Sequence changes in a minibinder against a Vagococcus IDEAL domain-containing protein

Target, the IDEAL domain-containing protein from Vagococcus: MATLDDKIAFLHEVTNEYLFGRREVYWVLNYLETHPAILENVVFVEHADKTTRGLKIISDINEKDPMTLYLFDMTFIDPEQIFHEMRKNWKKELYIEIILPNSNELSSYLAVLEDNPFNSWNDAISSEDEASVDKAIESVLSDFSKENLLKQIDEALEMNDSALFKELSEKLVQETN

Starting binder: SSEIREFIEDLFDGLSEEEFQEYDNAEDPLDAADEFLDNYADEIEDFMEENGIESSMAFYIEAEAVFIRQLKRRR

Computed backbone of the complex, before any changes:
């Protein structure tokens, strides 16, 4: 199985030898490389979209949305949201797929690549795994929904839309309970 | 950036000894940093707005590192 040292060596090579379409990818990869406690919970796999908490990262200078976070049936492409989920839920396993040109020839990649435990037809997800995924989803949705909802409330006030303000304020109360 | 570093250092310098000990006693410095940054979320939002900082990611990466450095230095 992949060691922490192998993961660090892989990320070091990726950030130094490959190009990405957004600077935030370098920030995420460097963040992982410099945070061993978080990196120990990272599992490099293929098909991150077939996991309970997966992050796909594409090495392509022309890719405008190089990062996609998969949480159960939901997807997120905003680097800010992705980073905050990574930081807030750092104690949970994160399955990362890094798509590199000619990765099958890269020894550091082969050294860290593990079998995807969810890439099977048996669908045997434990109750603890489902609860962990549900908490991760609630974390992202709670933070994202609350922040976005607060912005919409502010906009309704600026526009003097009292009906919209009331509707959004009631929704905020329900989501915080 | 030097503005983010100074901002976090000023917040940290304002901690009472009791507040510092609570952060220093956390199981992991990352948990302490998360709590510290949450406790000052309003001040952070004001700082980012006043200084035209649009990326919360860039802010939080640097702020976390500064806090953890200050935590270790004060020990």
């Amino acid at each position: 199985m992949a060691t922490l040292d192998d993961k660090i060596a892989f990320l070091h090579e990726v950030t130094n030898e490959y190009l990405f379409g957004r600077r935030e990818v370098y920030w995420v990869l460097n963040y992982l490389e410099t945070h061993p406690a978080i990196l120990e919970n990272v599992v490099f796999v293929e098909h991150a979209d077939k996991t309970t908490r997966g992050l796909k990262i594409i090495s392509d200078i022309n890719e405008k949305d190089p990062m996609t976070l998969y949480l159960f049936d939901m997807t997120f492409i905003d680097p800010e949201q992705i980073f905050h989920e990574m930081r807030k839920n750092w104690k949970k396993e994160l399955y990362i797929e890094i798509i590199l040109p000619n990765s099958n020839e890269l020894s550091s990649y082969l050294a860290v690549l593990e079998d995807n435990p969810f890439n099977s037809w048996n669908d045997a997800i434990s109750s603890e795994d489902e609860a962990s995924v549900d908490k991760a989803i609630e974390s992202v949705l709670s933070d994202f929904s609350k922040e976005n909802l607060l912005k919409q409330i502010d906009e309704a006030l600026e526009m003097n839309d009292s009906a919209l303000f009331k509707e959004l304020s009631e929704k905020l109360v329900q989501e915080t309970n | 950036s030097s503005e983010i570093r100074e901002f976090i250092e000023d917040l940290f310098d304002g901690l009472s000894e009791e507040e510092f000990q609570e952060y220093d006693n956390a199981e992991d410095p990352l948990d302490a940093a998360d709590e510290f940054l949450d406790n000052y979320a309003d001040e952070i939002e004001d700082f980012m707005e006043e200084n035209g900082i649009e990326s919360s990611m860039a802010f939080y990466i640097e702020a976390e590192a500064v806090f953890i450095r200050q935590l270790k230095r004060r020990r």

All structures and binding effects described here were predicted by computation, and none was measured.

Mutant 1. I44→V shortened a residue in binder helix 3 that had no stable contact with the target. The modelled interaction got weaker. Valine made no contact either, so the interface offered no explanation; the missing methyl group may have mattered to the binder's own packing.

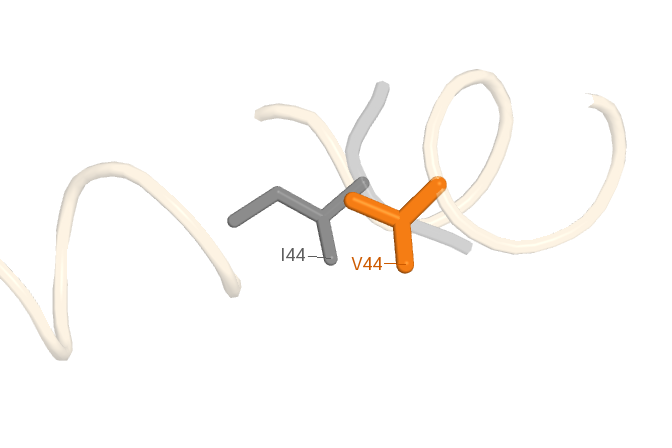
I44→V, with no target residue near enough to draw; in the close-ups the old side chain is gray, the new one orange and target residues blue. Dashes in these pictures mark polar contacts in a single prediction; a bond that most other predictions lack is treated as absent in the text.

Mutant 2. P29→D replaced the first residue of helix 3, which made no lasting target contact. The change was predicted to strengthen binding, and this mutant became the current lead. D29 also stayed off the target, but binder E27 gained a salt bridge to target K91. Aspartate suits the first turn of a helix and may have helped position the preceding loop.

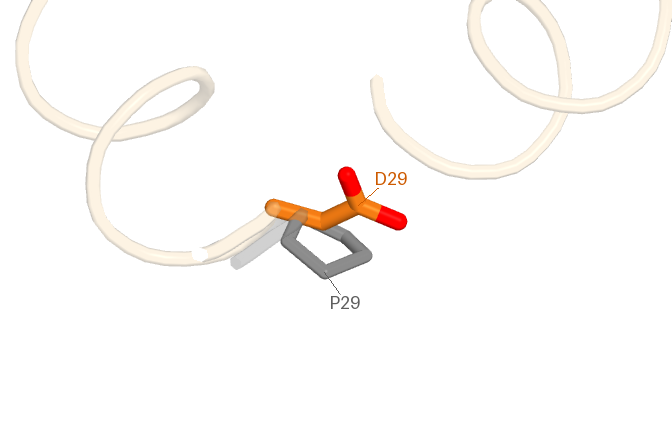
P29→D, with no target residue within drawing distance.

Mutant 3. S2→D + D31→N + M57→F touched three helices. S2 in helix 1 had no steady contact, and D31 in helix 3 paired with target K91. M57 in helix 4 lay against target E24, W27, V28 and F83 and hydrogen-bonded to E80 through the backbone. The mutant underperformed the current lead badly in silico and gave no reliable bound structure. Losing the charge at 31 or forcing a rigid ring into the methionine site could each have contributed.

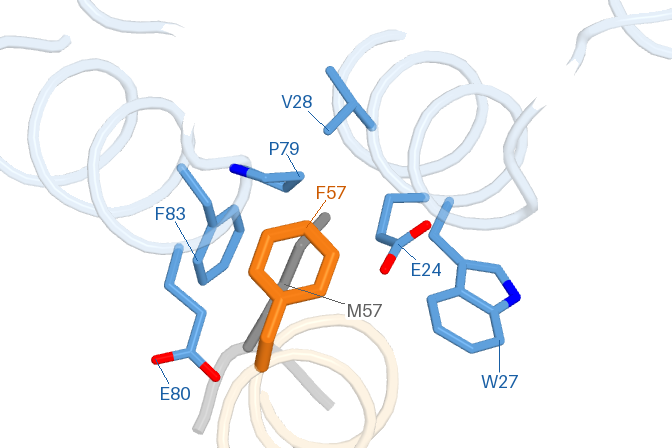
M57→F among target E24, W27, V28, P79, E80 and F83.

Mutant 4. In L30→H + D31→K + E64→M, the helix 3 residues had rested on target I38 and W90 (L30) and paired with K91 (D31). E64 in helix 4 had leaned on target Y31 and hydrogen-bonded to it and to H35. The combination was predicted to be strongly deleterious, and no binding mode could be assigned with confidence. It made a greasy contact polar, set like charges together and removed hydrogen-bond acceptors, but these effects could not be separated.

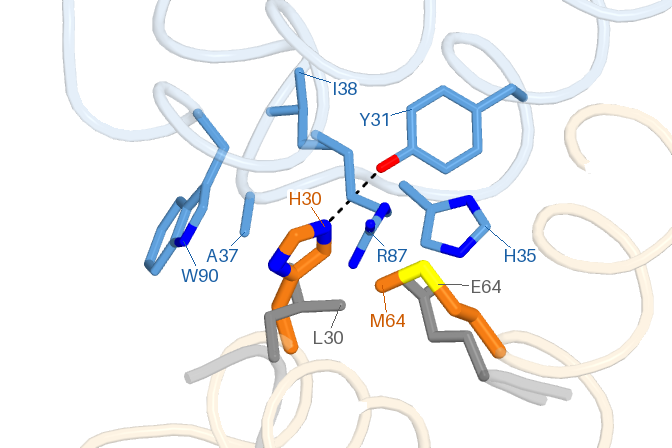
L30→H and E64→M with target Y31, H35, A37, I38, R87 and W90.

Mutant 5. D28→V altered the loop residue just before helix 3, which lay against target W90. The mutant was inferior to the current lead by the score. Valine still reached W90, but the salt bridge from binder E27 to target K91 disappeared. Aspartate can cap the start of a helix and valine cannot, so the loop may have lost some organization.

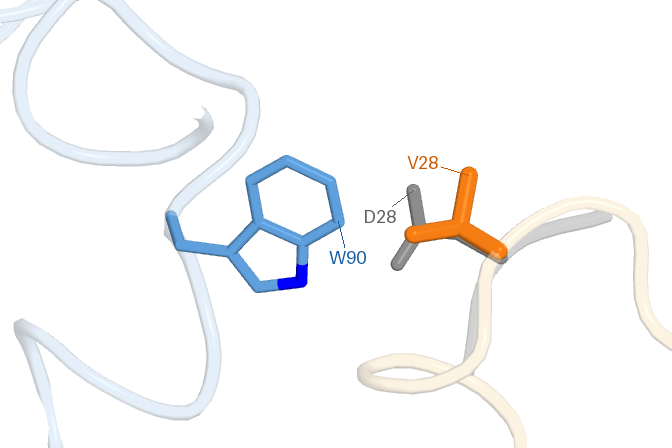
D28→V beside target W90.

Mutant 6. Y60→I exchanged a helix 4 ring that rested on target R87 for a branched aliphatic group. Binding was predicted to weaken, even though isoleucine touched both F83 and R87 of the target and binder E64 gained a salt bridge to R87. The added contacts did not explain the result. A flat aromatic face may simply have suited the arginine better.

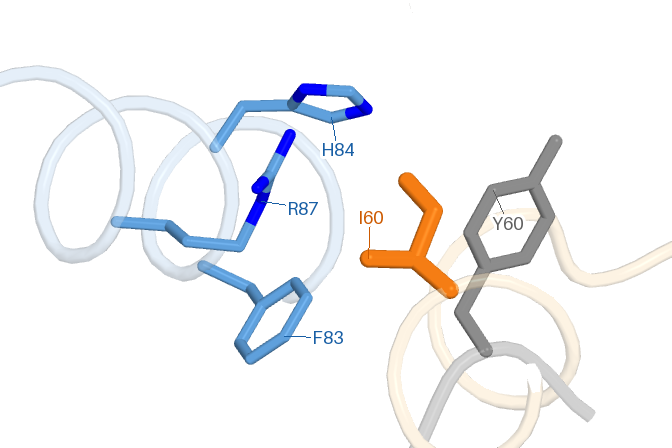
Y60→I with target F83, H84 and R87.

Mutant 7. S56→K changed a residue at the start of helix 4 that hydrogen-bonded to target E80 through both side chain and backbone. The change was predicted to be neutral, and the current lead was kept. Lysine retained only the backbone bond and formed no salt bridge, suggesting that the serine hydroxyl was dispensable.

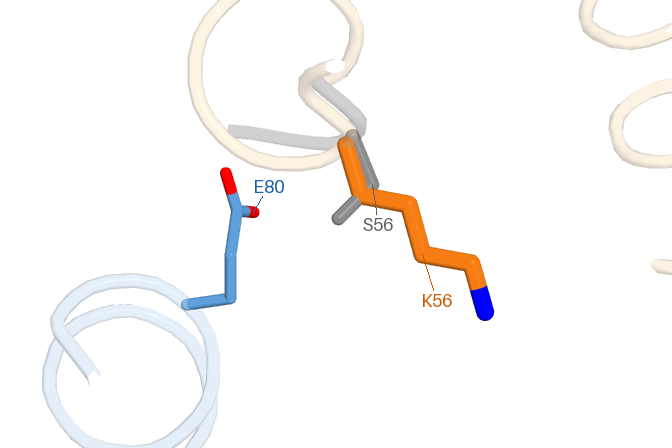
S56→K next to target E80.

Mutant 8. L30→N put an amide in place of the helix 3 leucine that contacted target I38 and W90. The modelled interaction got much weaker. Asparagine only grazed target H35 and A37. Binder D31 came to rest on W90, but binder E27 lost its bridge to K91 and binder D34 no longer lay against K88. A small polar group probably could not fill this hydrophobic patch, unsettling the neighbouring contacts.

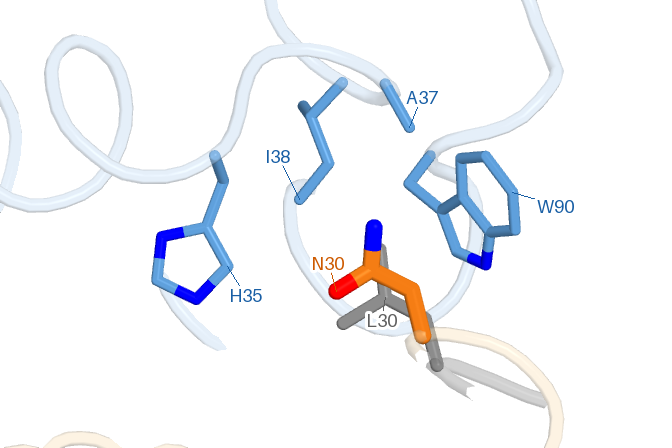
L30→N with target H35, A37, I38 and W90.

Mutant 9. S56→F returned to the helix 4 serine with its two hydrogen bonds to target E80. This mutant outperformed the current lead in silico and replaced it. The ring itself only brushed target E80 and R87, but the contacts along the helix shifted. Binder M57 gave up target V28 and settled against P79 and E80, binder Y60 reached F83, and binder I61 reached Y31. The benefit therefore seemed to come from a reseating of helix 4.

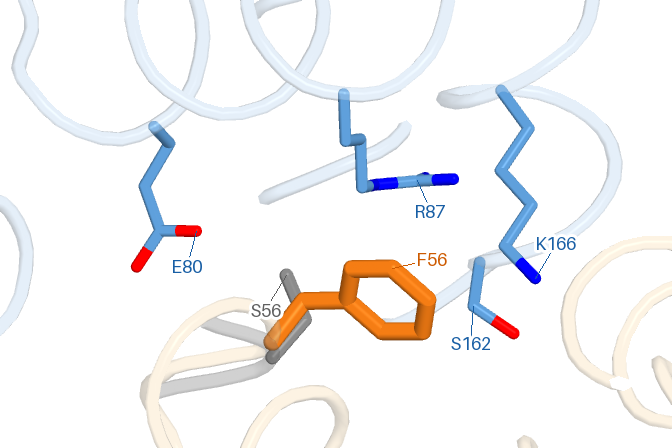
S56→F, with the old binder laid onto the new pose and target E80, R87, S162 and K166 drawn.

Mutant 10. S55→K + M57→I + E64→S ran along helix 4 and the loop before it. S55 had hydrogen-bonded to target E80; M57 had contacted E24, W27, P79, E80 and F83; E64 had bonded to Y31 and H35. The set was predicted to weaken binding severely, and the model could not place the binder reliably. Branched isoleucine may have fitted poorly where flexible methionine had been, and serine was probably too short to replace glutamate, but neither was tested alone.

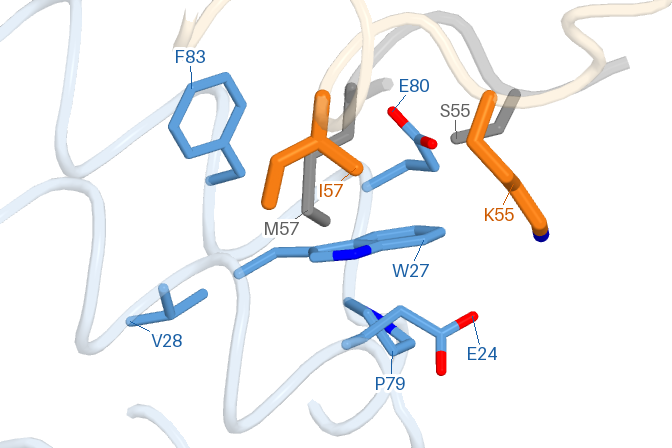
M57→I and S55→K with target E24, W27, V28, P79, E80 and F83.

Mutant 11. F56→L swapped the helix 4 ring that skimmed target E80 and R87 for an aliphatic side chain. By the score, the mutant was far inferior to the current lead. Leucine made only slight contact with E80. Binder M57 moved back to target V28 and off P79 and E80, while binder Y60 lost F83. Hydrophobicity alone was apparently insufficient, and the ring's size or shape seemed to favor the newer seating.

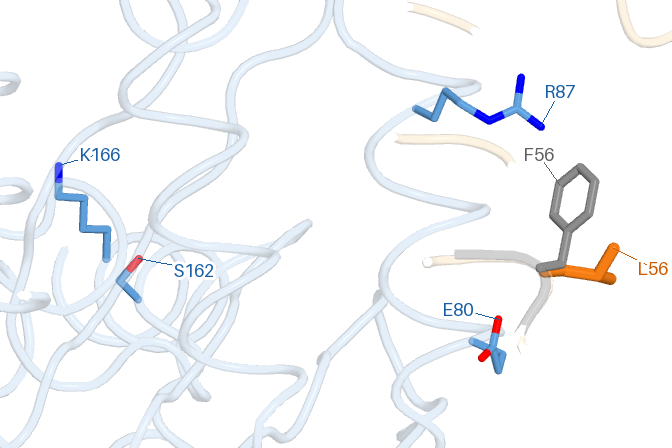
F56→L with target E80, R87, S162 and K166.

Mutant 12. L30→F + D31→E + L37→S all fell in helix 3. In the current lead, L30 contacted target H35, I38 and W90, D31 hydrogen-bonded to W90 and paired with K91, and L37 had no stable contact. Together they were predicted to be deleterious. F30 kept only H35, E31 preserved the salt bridge and lay against W90, and S37 grazed R87. Binder F56 gained a backbone bond to target E80, and binder E64 a further contact with H35. Poor fit of the larger ring at 30 was one plausible cause, and loss of internal packing at 37 another.

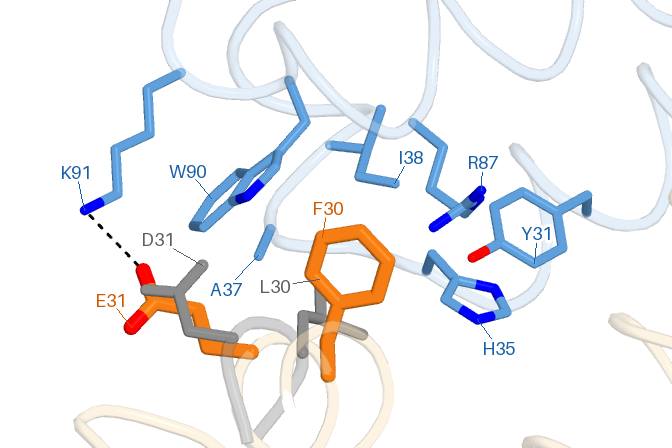
L30→F and D31→E with target Y31, H35, A37, I38, R87, W90 and K91.

Mutant 13. D28→I revisited the loop aspartate lying on target W90. The mutant underperformed in silico. Isoleucine kept that contact and nothing else changed at the interface, so the contacts gave no reason. As with valine, a branched hydrophobic residue may have been a poor substitute for a helix-capping aspartate.

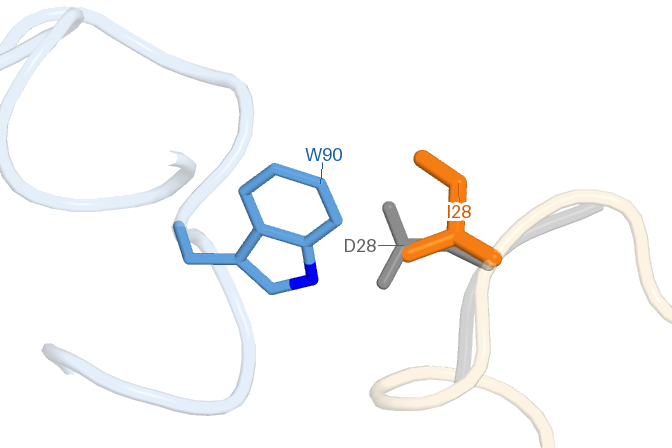
D28→I beside target W90.

Mutant 14. A26→Q lengthened a residue in the same loop that had no persistent target contact. The modelled interaction was essentially unchanged, and alanine was retained. Glutamine did not engage the target either. Binder D28 picked up a salt bridge to target K91, perhaps adding little because that lysine already had acidic partners.

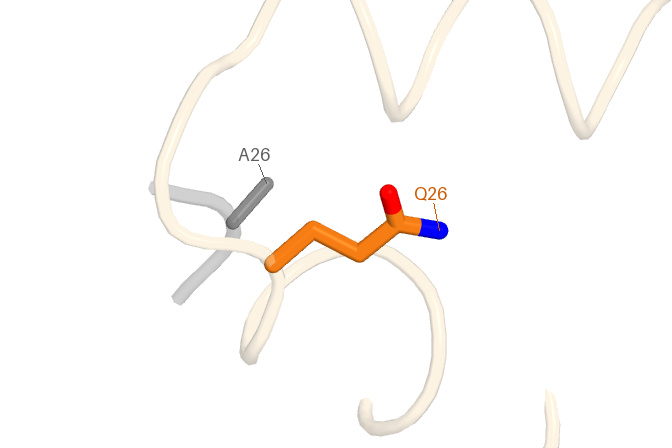
A26→Q, with no target residue close enough to show.

Mutant 15. D28→E + D34→E + M57→A lengthened two acids and truncated the methionine. Loop residue D28 had touched target W90, D34 in helix 3 had bridged to R87 and K88, and M57 had filled the site around W27 and F83. A large loss of binding was predicted, with no trustworthy arrangement of the complex. Emptying the methionine site was a likely contributor, although the longer acids could also have disturbed the fit.

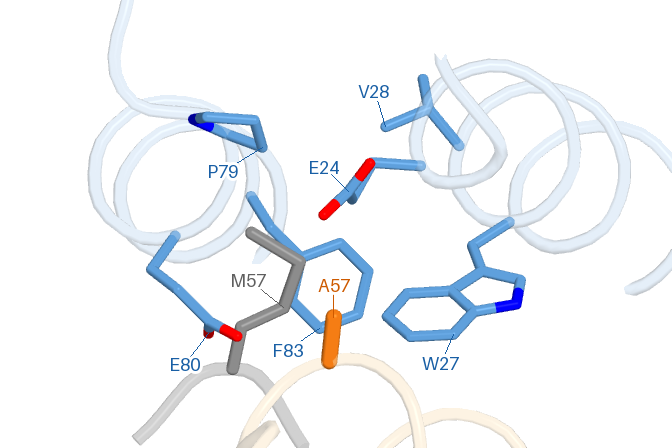
M57→A among target E24, W27, V28, P79, E80 and F83.

Mutant 16. D38→S + A41→V + F56→K involved two helix 3 residues and the helix 4 ring. D38 had paired with target K88, A41 had no steady contact, and F56 had lightly touched E80 and R87. The modelled interaction got weaker. S38 offered K88 only a hydrogen bond, V41 made no contact, and K56 grazed E80. Binder M57 and Y60 shifted contacts as they had with leucine at 56, which pointed to loss of the ring, though the missing salt bridge may also have mattered.

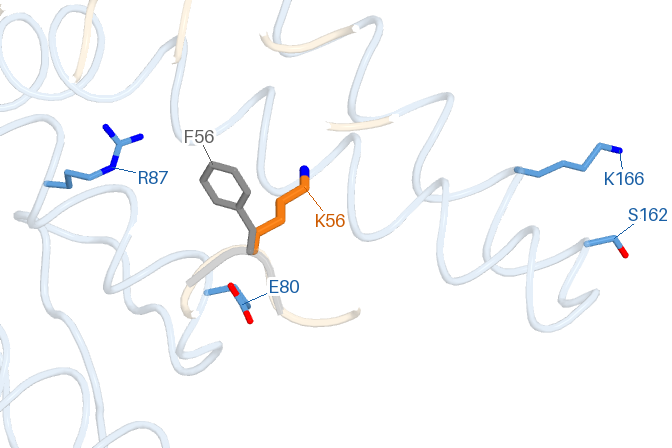
F56→K with target E80, R87, S162 and K166.

Mutant 17. R5→E + L11→I + Y60→F combined two helix 1 positions lacking stable target contacts with the helix 4 tyrosine, which lay on target F83 and R87 and hydrogen-bonded to R87. The combination was predicted to be beneficial and became the current lead. E5 and I11 stayed off the target, and F60 kept both packing contacts without the hydrogen bond. Target R87 gained a salt bridge to binder E64, plus packing and a backbone bond with binder L30, while binder D34 let go of K88. Removing the hydroxyl may have freed R87 to reposition, but no single change could be credited.

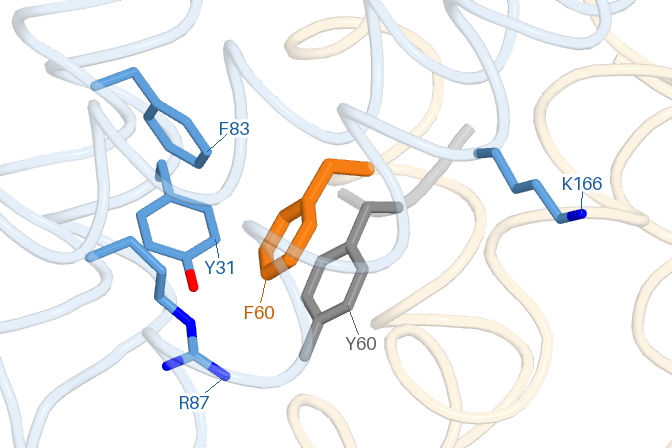
Y60→F with target Y31, F83, R87 and K166.

Mutant 18. L30→G removed the helix 3 side chain that contacted target I38, R87 and W90, at a residue also bonded to R87 through the backbone. The mutant fell far below the current lead in silico. Glycine held no steady contact, the binder's D31 and E64 lost their salt bridges, and binder I61 left target Y31. New contacts from binder F60 to Y31 and from I61 to W27 did not compensate. The leucine probably anchored this end of the interface, and glycine may also have loosened the helix.

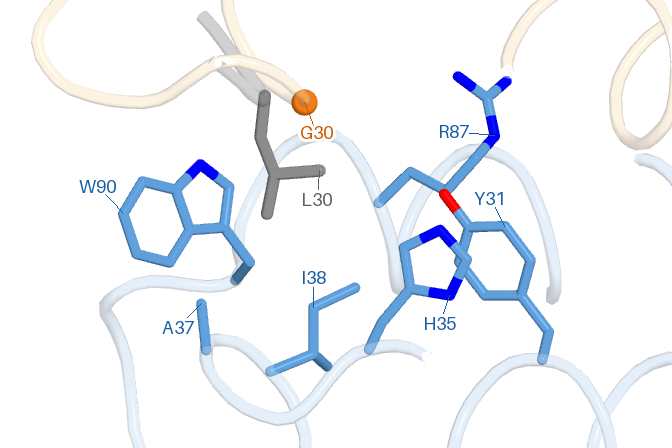
L30→G with target Y31, H35, A37, I38, R87 and W90.

The best design overall was mutant 17, which carried R5→E + L11→I + P29→D + S56→F + Y60→F and was far superior to the starting binder by the score. Its interface was predicted with confidence.

Final binder: SSEIEEFIEDIFDGLSEEEFQEYDNAEDDLDAADEFLDNYADEIEDFMEENGIESFMAFFIEAEAVFIRQLKRRR

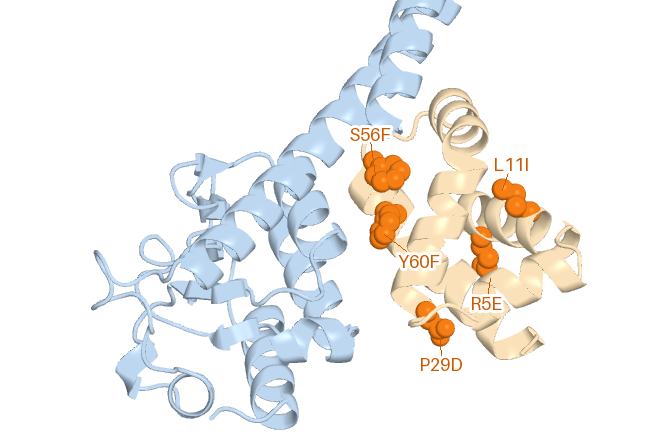
The whole final complex, with the target pale blue, the binder pale orange and side chains differing from the start as orange spheres.

Against this target, the predictions favored two hydrophobic anchors. One was binder L30, set against target I38, R87 and W90. The other was helix 4, with binder M57 among target E24, W27, V28 and F83, A58 on W27, and I61 on Y31 and F83. Aromatic rings were favored at binder positions 56 and 60, the first apparently for seating the helix and the second for covering target F83 and R87.

Around these anchors, the favored design placed acids opposite the target's basic residues: binder E27 and D31 at K91, and binder D34 and E64 at R87. E64 also hydrogen-bonded to target Y31 and H35, while binder S55 and backbone bonds at 56 and 57 held target E80. Aspartates were preferred at binder positions 28 and 29, probably for shaping the start of helix 3.

The predictions argued against asparagine or glycine at binder position 30, branched hydrophobic residues at 28, leucine at 56, isoleucine at 60 and valine at 44. Every mutant that replaced M57 or E64, or removed the negative charge at 31, lost a dependable predicted complex. Those changes always came in groups, so the evidence for keeping each residue was less direct.